# Fitting a minibinder to a tyrosine-centred site on a DUF2203 protein

A tyrosine stands in the middle of a largely helical surface on the target, a DUF2203 domain-containing protein from Gemmatimonadota. Two helices of an 85-residue minibinder, and the loop between them, lay across this surface. Nothing was tested at the bench, so every structure and effect on binding here is a prediction.

Target sequence: MTETAVKYFSVAEANATLPYVRRIVEDIVAEYEGWKDAIYRYEVIAAGNTADSGESDEQVQLRGEVDEIAQRINAYINELTSVGCVFKGFEGGLVDFHSQLHGRDVYLCWRLGEPDVGHWHEIESGFAGRQPLPPELLHGDAE

Starting binder: SEQEEAAYNVLLKLRGKAKKKGKFVSDVISKDEHKLLFALFILLVRGEKVNLDKDEVIKVLRKVQKFLGEDDKDVKIVIKYLKEN

In silico complex, binder last:
């Protein structure tokens, strides 16, 4: 079993990786939007149909499209886990980096649209408990 | 450092080119090989001695080199660094 060399990210390391991580997250969020659109279009056709037991050719195509998008999303999420990140939410593109602050395990967190990794939260509190990183850590020294 | 920047550019170009071809990184290198390249990058960011299997890392870099193009400067920089250090 191959272990990753990275168990914890410093703030500096998380920010160094962010342009790569951001590209993966952008793809996940874009696919999720397409997934939602395909579901919506399927539902519109289904709501307008008779009680006929057969799916139309368009419904079959849309169901296939949903499956293909889900597969691509899973492949991108696997790319994130390969680099030691945890994908936490499709809405906003939420990513956590395992880290430590003053010897305590925490998550450094980032959401798509933020310019850098500038927040953290306790393991248990999630995004709702996120706090800004202290300024001294934002200048490249995690300790 | 030149090798840190080159390793990062390899990762970016690998993913970018795969996407342009309608492919995933996993179509070019395995998940374990991707982890290995990323581990190399992080060790270079830390400024630490590369404690990875250098033969295995170079093998992965040559797979990426074939995919990106044999004359890719960033792959050459990283391979040269690994052979010299």
């Amino acid at each position: 079993m191959t272990e990753t060399a990275v168990k914890y990210f410093s703030v500096a390391e998380a920010n160094a990786t962010l342009p790569y991580v951001r590209r993966i997250v952008e793809d996940i969020v874009a696919e999720y939007e397409g997934w939602k659109d395909a579901i919506y279009r399927y539902e519109v056709i289904a709501a307008g149909n008779t009680a006929d037991s057969g799916e139309s050719d368009e419904q079959v195509q849309l169901r296939g499209e949903v499956d293909e998008i889900a597969q691509r999303i899973n492949a991108y999420i696997n790319e994130l886990t390969s680099v030691g990140c945890v994908f936490k939410g499709f809405e906003g593109g939420l990513v956590d980096f395992h880290s430590q602050l003053h010897g305590r395990d925490v998550y450094l967190c980032w959401r798509l649209g933020e310019p850098d990794v500038g927040h953290w939260h306790e393991i248990e509190s999630g995004f709702a408990g996120r706090q800004p990183l202290p300024p001294e850590l934002l200048h490249g020294d995690a300790e | 450092s030149e090798q840190e920047e080159a390793a990062y550019n390899v990762l970016l170009k690998l993913r970018g080119k795969a996407k342009k071809k309608g492919k995933f990184v996993s179509d070019v290198i395995s998940k374990d090989e991707h982890k290995l390249l990323f581990a190399l990058f992080i060790l270079l960011v830390r400024g630490e001695k590369v404690n990875l299997d250098k033969d295995e890392v170079i093998k992965v870099l040559r797979k990426v080199q074939k995919f990106l193009g044999e004359d890719d400067k960033d792959v050459k920089i990283v391979i040269k660094y690994l052979k010299e250090n």

Each step mutated the parent sequence, meaning the best design up to that point. Mutations were carried forward only when the variant ranked above its parent.

## The first helix and the target's Tyr20 and Asp27

The first step put histidine in place of binder Lys19, which formed a salt bridge with target Asp27. What resulted was a decline in predicted binding. His19 lay against target Tyr76 instead, probably because a shorter, mostly neutral side chain could not maintain the charge pair.

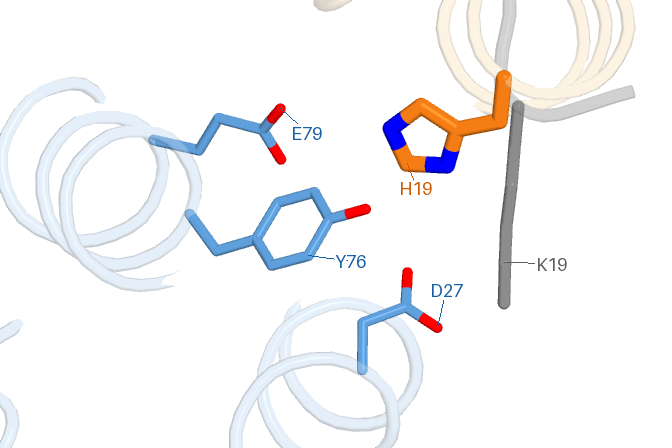
Histidine (orange) in place of binder Lys19 (gray), with target Asp27, Tyr76 and Glu79 in blue. The close-ups each come from a single predicted structure, whose polar contacts are dashed; the discussion ignores those that don't recur across predictions.

Next came isoleucine in place of binder Arg15, which rested on target Tyr20 and Ile24 and formed salt bridges with Asp27 and Glu79. When introduced, this mutation severely impaired predicted binding. The variant could not be placed reliably on the target. A short hydrocarbon presumably had neither the reach nor the charge to link the acidic residues.

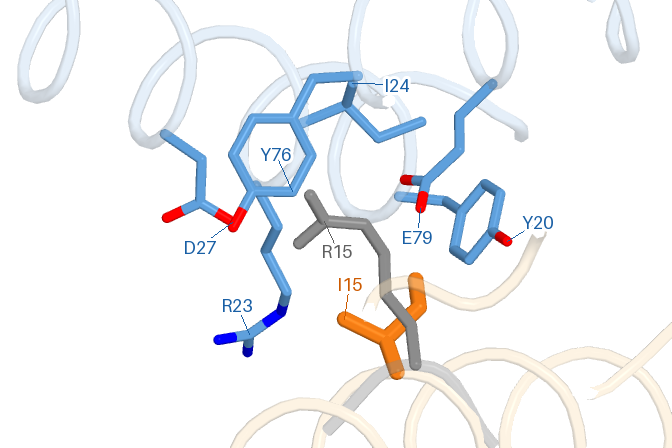
Isoleucine in place of binder Arg15, overlaid on the parent's pose beside target Tyr20, Ile24, Asp27 and Glu79.

Binder Leu11 leaned on target Tyr20. With tyrosine in place of Leu11, computed binding came out weaker than for the parent sequence. The new ring still met Tyr20, but binder Leu12 lost touch with that residue and binder Tyr8 lost its hydrogen bond to the Tyr20 backbone. The extra bulk may have displaced these neighbours.

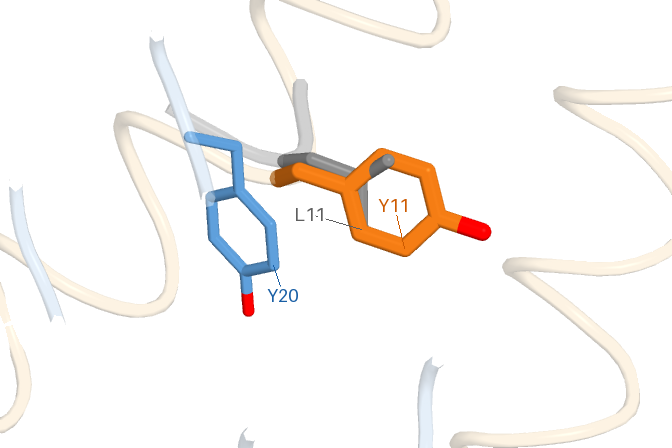
Tyrosine in place of binder Leu11, next to target Tyr20.

## Around the second helix and the loop beyond it

The next step placed tryptophan in place of binder Arg46, which made a salt bridge with target Glu13 and a hydrogen bond to the backbone of the target's Tyr8. The complex was predicted to be looser than with the parent sequence. Trp46 touched target Ala12 and Glu13 but kept neither polar link, suggesting that a broad ring was a poor exchange for a charged hydrogen-bond donor.

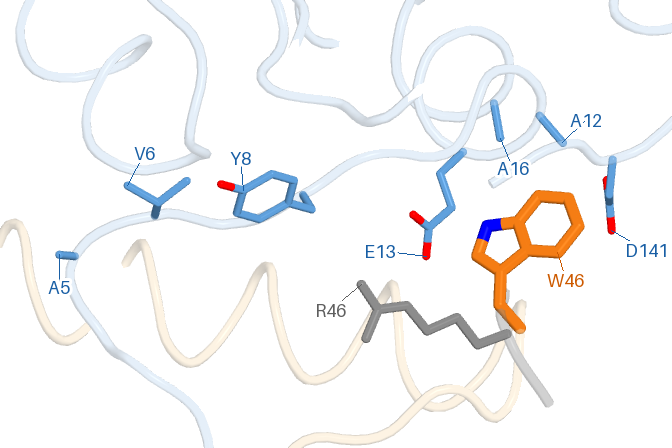
Tryptophan in place of binder Arg46, near target Tyr8, Ala12 and Glu13.

Isoleucine in place of binder Leu12 was then paired with glutamine in place of Phe38. The leucine had touched target Tyr20, and the phenylalanine target Phe9, Thr17 and Val83. What this variant did to predicted binding was improve it, and it became the parent sequence.

The binder shifted on the target, with Ile12 reaching target Arg23 as well as Tyr20. Binder Gln38 stayed against target Val83 and hydrogen-bonded to Tyr20 and the backbone of Glu79. An amide can satisfy polar groups that a phenyl ring cannot, which may have helped, but neither mutation was tried alone.

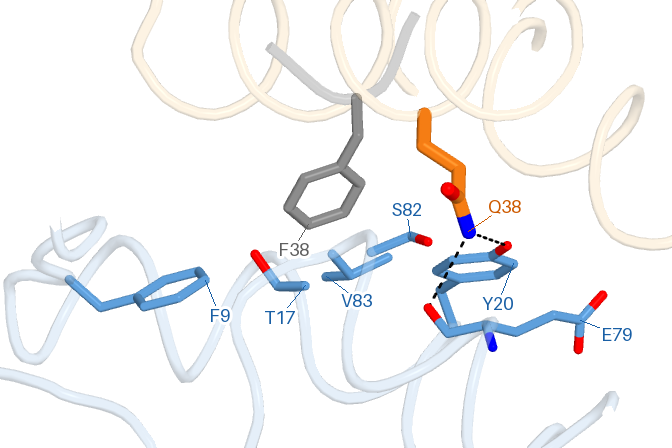
Glutamine in place of binder Phe38, among target Phe9, Thr17, Tyr20, Glu79 and Val83.

Binder Phe41 now covered target Thr17 and Tyr20. Introducing isoleucine in place of Phe41 brought a decline in modelled binding. Ile41 made no lasting contact with the target, so the smaller side chain probably could not span the gap that the ring had filled.

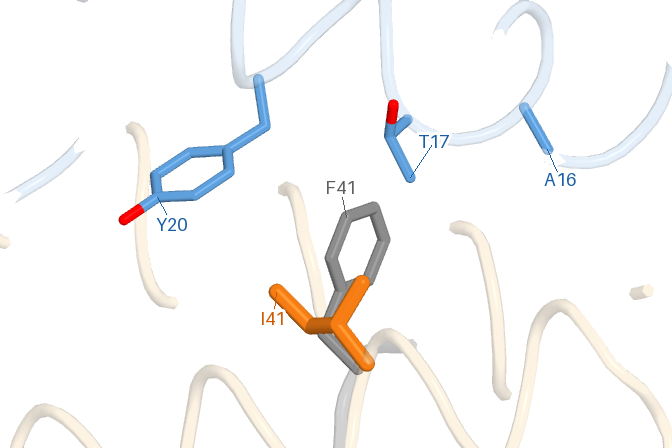
Isoleucine in place of binder Phe41, opposite target Ala16, Thr17 and Tyr20.

Aspartate in place of binder Asn51 changed a loop residue with no consistent partner on the target. In this binder, the mutation had essentially no effect on predicted binding, and it was not kept. Asp51 found no partner either, which likely explains why the added charge mattered so little.

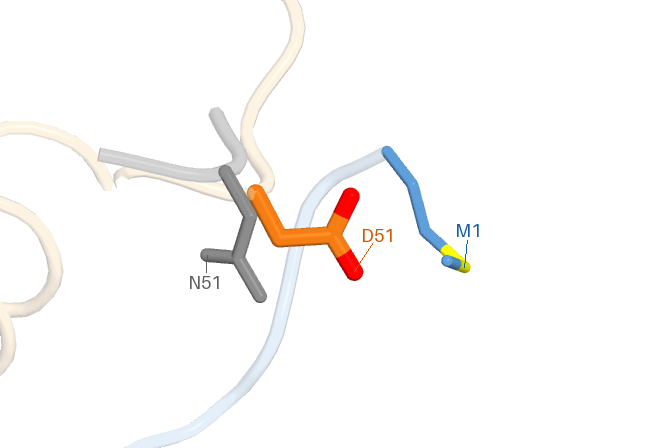
Aspartate in place of binder Asn51, shown with target Met1.

## The first helix, from target Ala16 to Asp27

One step combined tryptophan in place of binder Tyr8 with glutamate in place of Ile12. The tyrosine had rested on target Pro19 and Tyr20, and the isoleucine on target Tyr20 and Arg23. With this pair, predicted binding came out far weaker than for the parent sequence.

Trp8 kept the same partners, while Glu12 formed a salt bridge with target Arg23 but left Tyr20. Binder Gln38 also lost its hydrogen bonds. The new charge pair apparently did not repay these losses, although the cost cannot be assigned to either mutation.

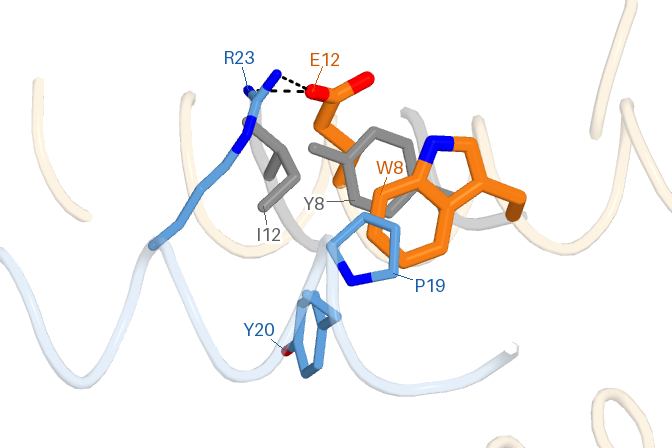
Tryptophan in place of binder Tyr8 and glutamate in place of Ile12, with target Pro19, Tyr20 and Arg23.

Methionine in place of binder Arg15 followed. In this parent, the arginine touched target Ile24 and still bridged Asp27 and Glu79. The resulting complex was expected to be much looser. No dependable pose emerged, but since methionine is long and flexible, the result suggests that length without charge was not enough.

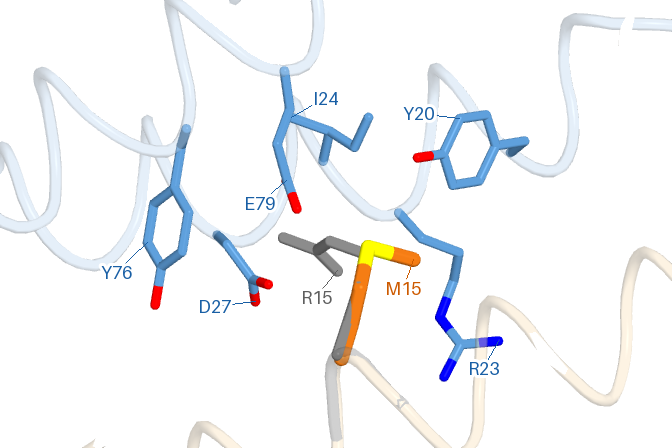
Methionine in place of binder Arg15, overlaid on the parent's pose near target Ile24, Asp27 and Glu79.

Isoleucine in place of binder Arg15 was then tried in this parent too, replacing that same bridging side chain. Its effect on computed binding was a large reduction. The binder's position was again uncertain, consistent with a need for the arginine's salt bridges in both backgrounds.

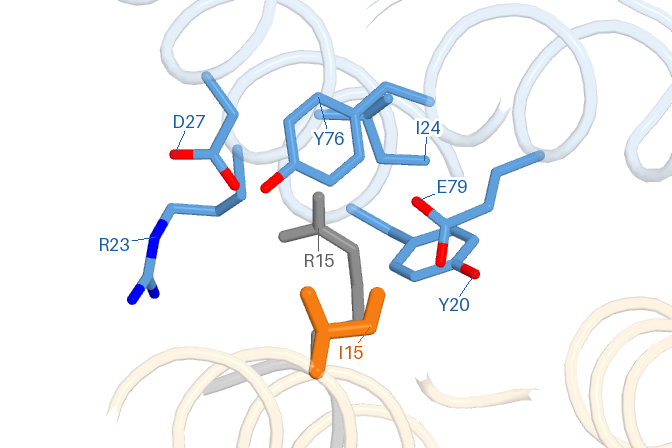
Isoleucine in place of binder Arg15, superimposed on the parent's pose with target Ile24, Asp27 and Glu79.

Near the start of the helix, binder Glu4 only grazed target Ala16. Introducing methionine in place of Glu4 gave an improvement in predicted binding, and this variant became the parent sequence. Met4 settled against Ala16, whose methyl group probably suited a nonpolar neighbour better than a carboxylate.

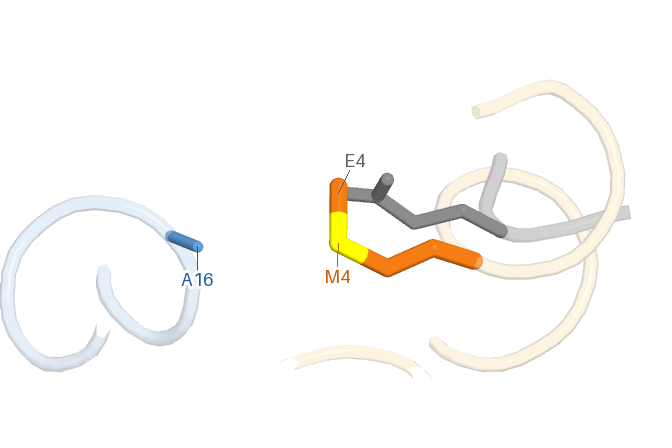
Methionine in place of binder Glu4, beside target Ala16.

## Either side of the target's Tyr20

Asparagine in place of binder Gln38 came together with histidine in place of Arg46. The glutamine had hydrogen-bonded to target Tyr20 and touched Val83, while the arginine held target Glu13 and the Tyr8 backbone. Once introduced, these mutations greatly impaired modelled binding.

Asn38 bonded to the backbone of target Ser82 instead of Tyr20, and His46 touched target Glu13 without a salt bridge. Both shorter side chains may have fallen short of the original interactions, though their separate effects are unknown.

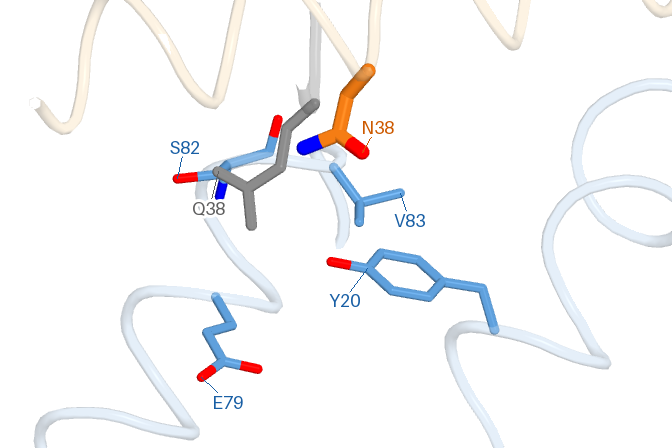
Asparagine in place of binder Gln38, with target Tyr20, Glu79, Ser82 and Val83.

Binder Tyr8 by now touched only target Pro19. With glutamate in place of that tyrosine, predicted binding came out about equal, and the parent sequence was retained. Glu8 lay against target Pro19 and Tyr20 and hydrogen-bonded to the Tyr20 backbone, which may have offset the loss of the ring.

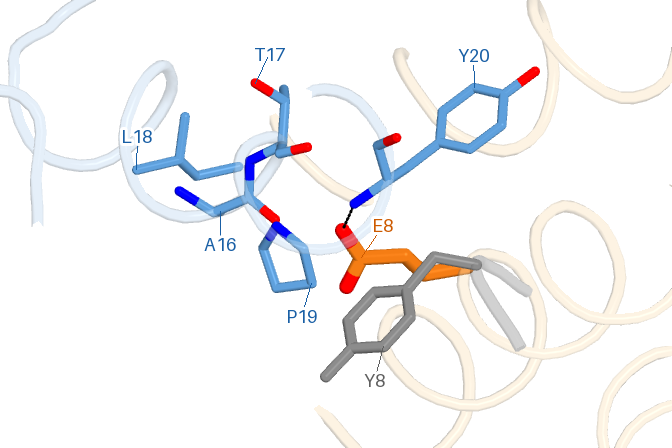
Glutamate in place of binder Tyr8, alongside target Pro19 and Tyr20.

Another step joined asparagine in place of binder His34 with methionine in place of Ile42. The old residues had touched target Glu79 and Val83, respectively. This complex was predicted to be far looser than the parent's. Asn34 moved to target Ser82 and Met42 to target Phe9 and Glu13, while binder Met4 left target Ala16 and binder Phe41 left target Tyr20. Together, the mutations may have disturbed the seating of both helices.

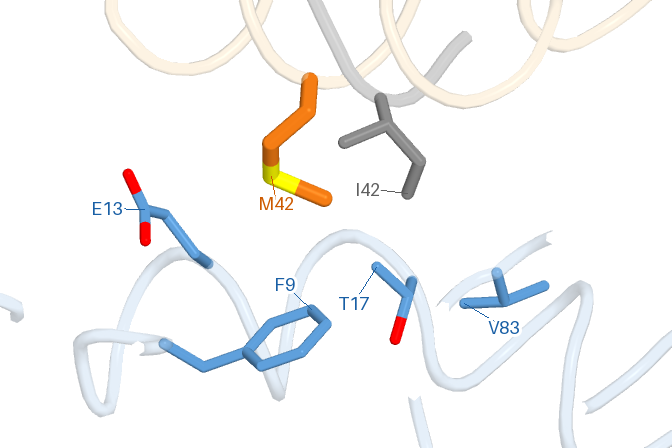
Methionine in place of binder Ile42, among target Phe9, Glu13, Thr17 and Val83.

Tyrosine in place of binder Ile12 altered a residue lying against target Tyr20 and Arg23. What it did to predicted binding was reduce it sharply. Tyr12 kept only Arg23, and binder Met4 came away from target Ala16. The ring was perhaps too large to sit beside Tyr20 as leucine and isoleucine had.

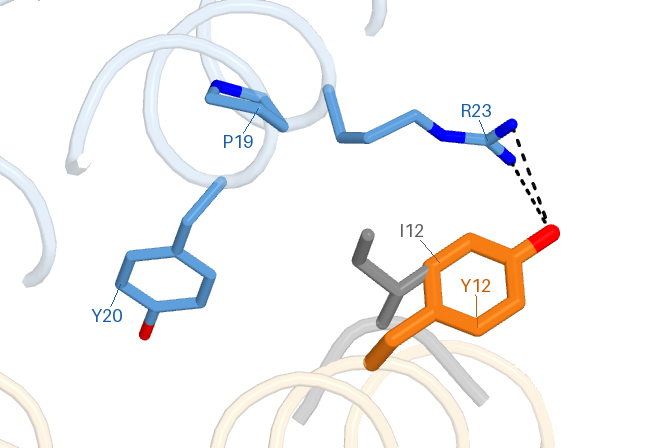
Tyrosine in place of binder Ile12, near target Pro19, Tyr20 and Arg23.

Lysine in place of binder Gln38 was combined with glutamine in place of Arg46. The old side chains had engaged target Tyr20 and Val83, and target Glu13 and Tyr8, respectively. Introducing the pair produced a steep decline in computed binding. Lys38 touched target Phe9 and Val83 with no bond to Tyr20, and Gln46 hydrogen-bonded to target Glu13 without pairing charges. A charge in nonpolar surroundings, the missing polar links, or both could account for the drop.

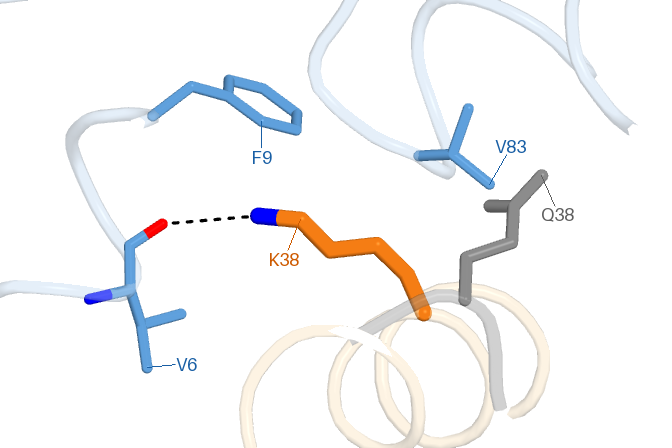
Lysine in place of binder Gln38, with the parent overlaid on the new pose near target Val6, Phe9 and Val83.

Leucine in place of binder Tyr8 was paired with lysine in place of His34, changing the residues that met target Pro19 and Glu79. In this binder, the pair impaired predicted binding. Leu8 touched target Pro19 and Tyr20, but Lys34 only brushed Glu79. Position 8 had tolerated glutamate, which casts some suspicion on the lysine, though this step did not isolate it.

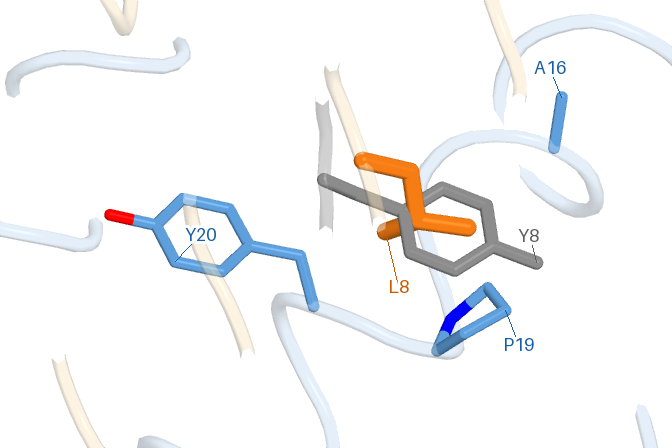
Leucine in place of binder Tyr8, with target Ala16, Pro19 and Tyr20.

## The interface as a whole

The top-ranked design carried methionine in place of Glu4, isoleucine in place of Leu12 and glutamine in place of Phe38. Its predicted binding was far better than that of the starting binder, and its interface was modelled with confidence.

Final binder: SEQMEAAYNVLIKLRGKAKKKGKFVSDVISKDEHKLLQALFILLVRGEKVNLDKDEVIKVLRKVQKFLGEDDKDVKIVIKYLKEN

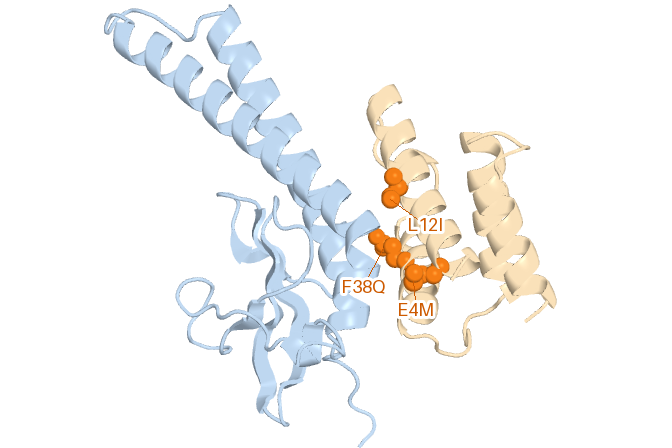
The final complex, with the target in pale blue, the binder in pale orange and the side chains that differ from the start as orange spheres.

The predictions favor a binder that meets this target's acidic residues with long, positively charged side chains. The clearest case is binder Arg15 between target Asp27 and Glu79, supported by binder Lys19 at Asp27 and binder Arg46 at target Glu13. Around target Tyr20, they favor aliphatic residues at binder positions 11 and 12 and an aromatic ring at 41. They also favor a nonpolar side chain such as methionine at position 4, facing target Ala16. Binder Gln38, which hydrogen-bonded to Tyr20, appears worth keeping along with His34 and Ile42, although these positions were only changed in paired mutations.

Binder positions 8 and 51 each accepted an acidic residue with little predicted change. Elsewhere, the predictions argue against removing the positive charges, putting bulky rings at 11 or 12, or shortening the side chain at 41. They also suggest judging any new contact, even a salt bridge, against what it displaces around the target's central tyrosine.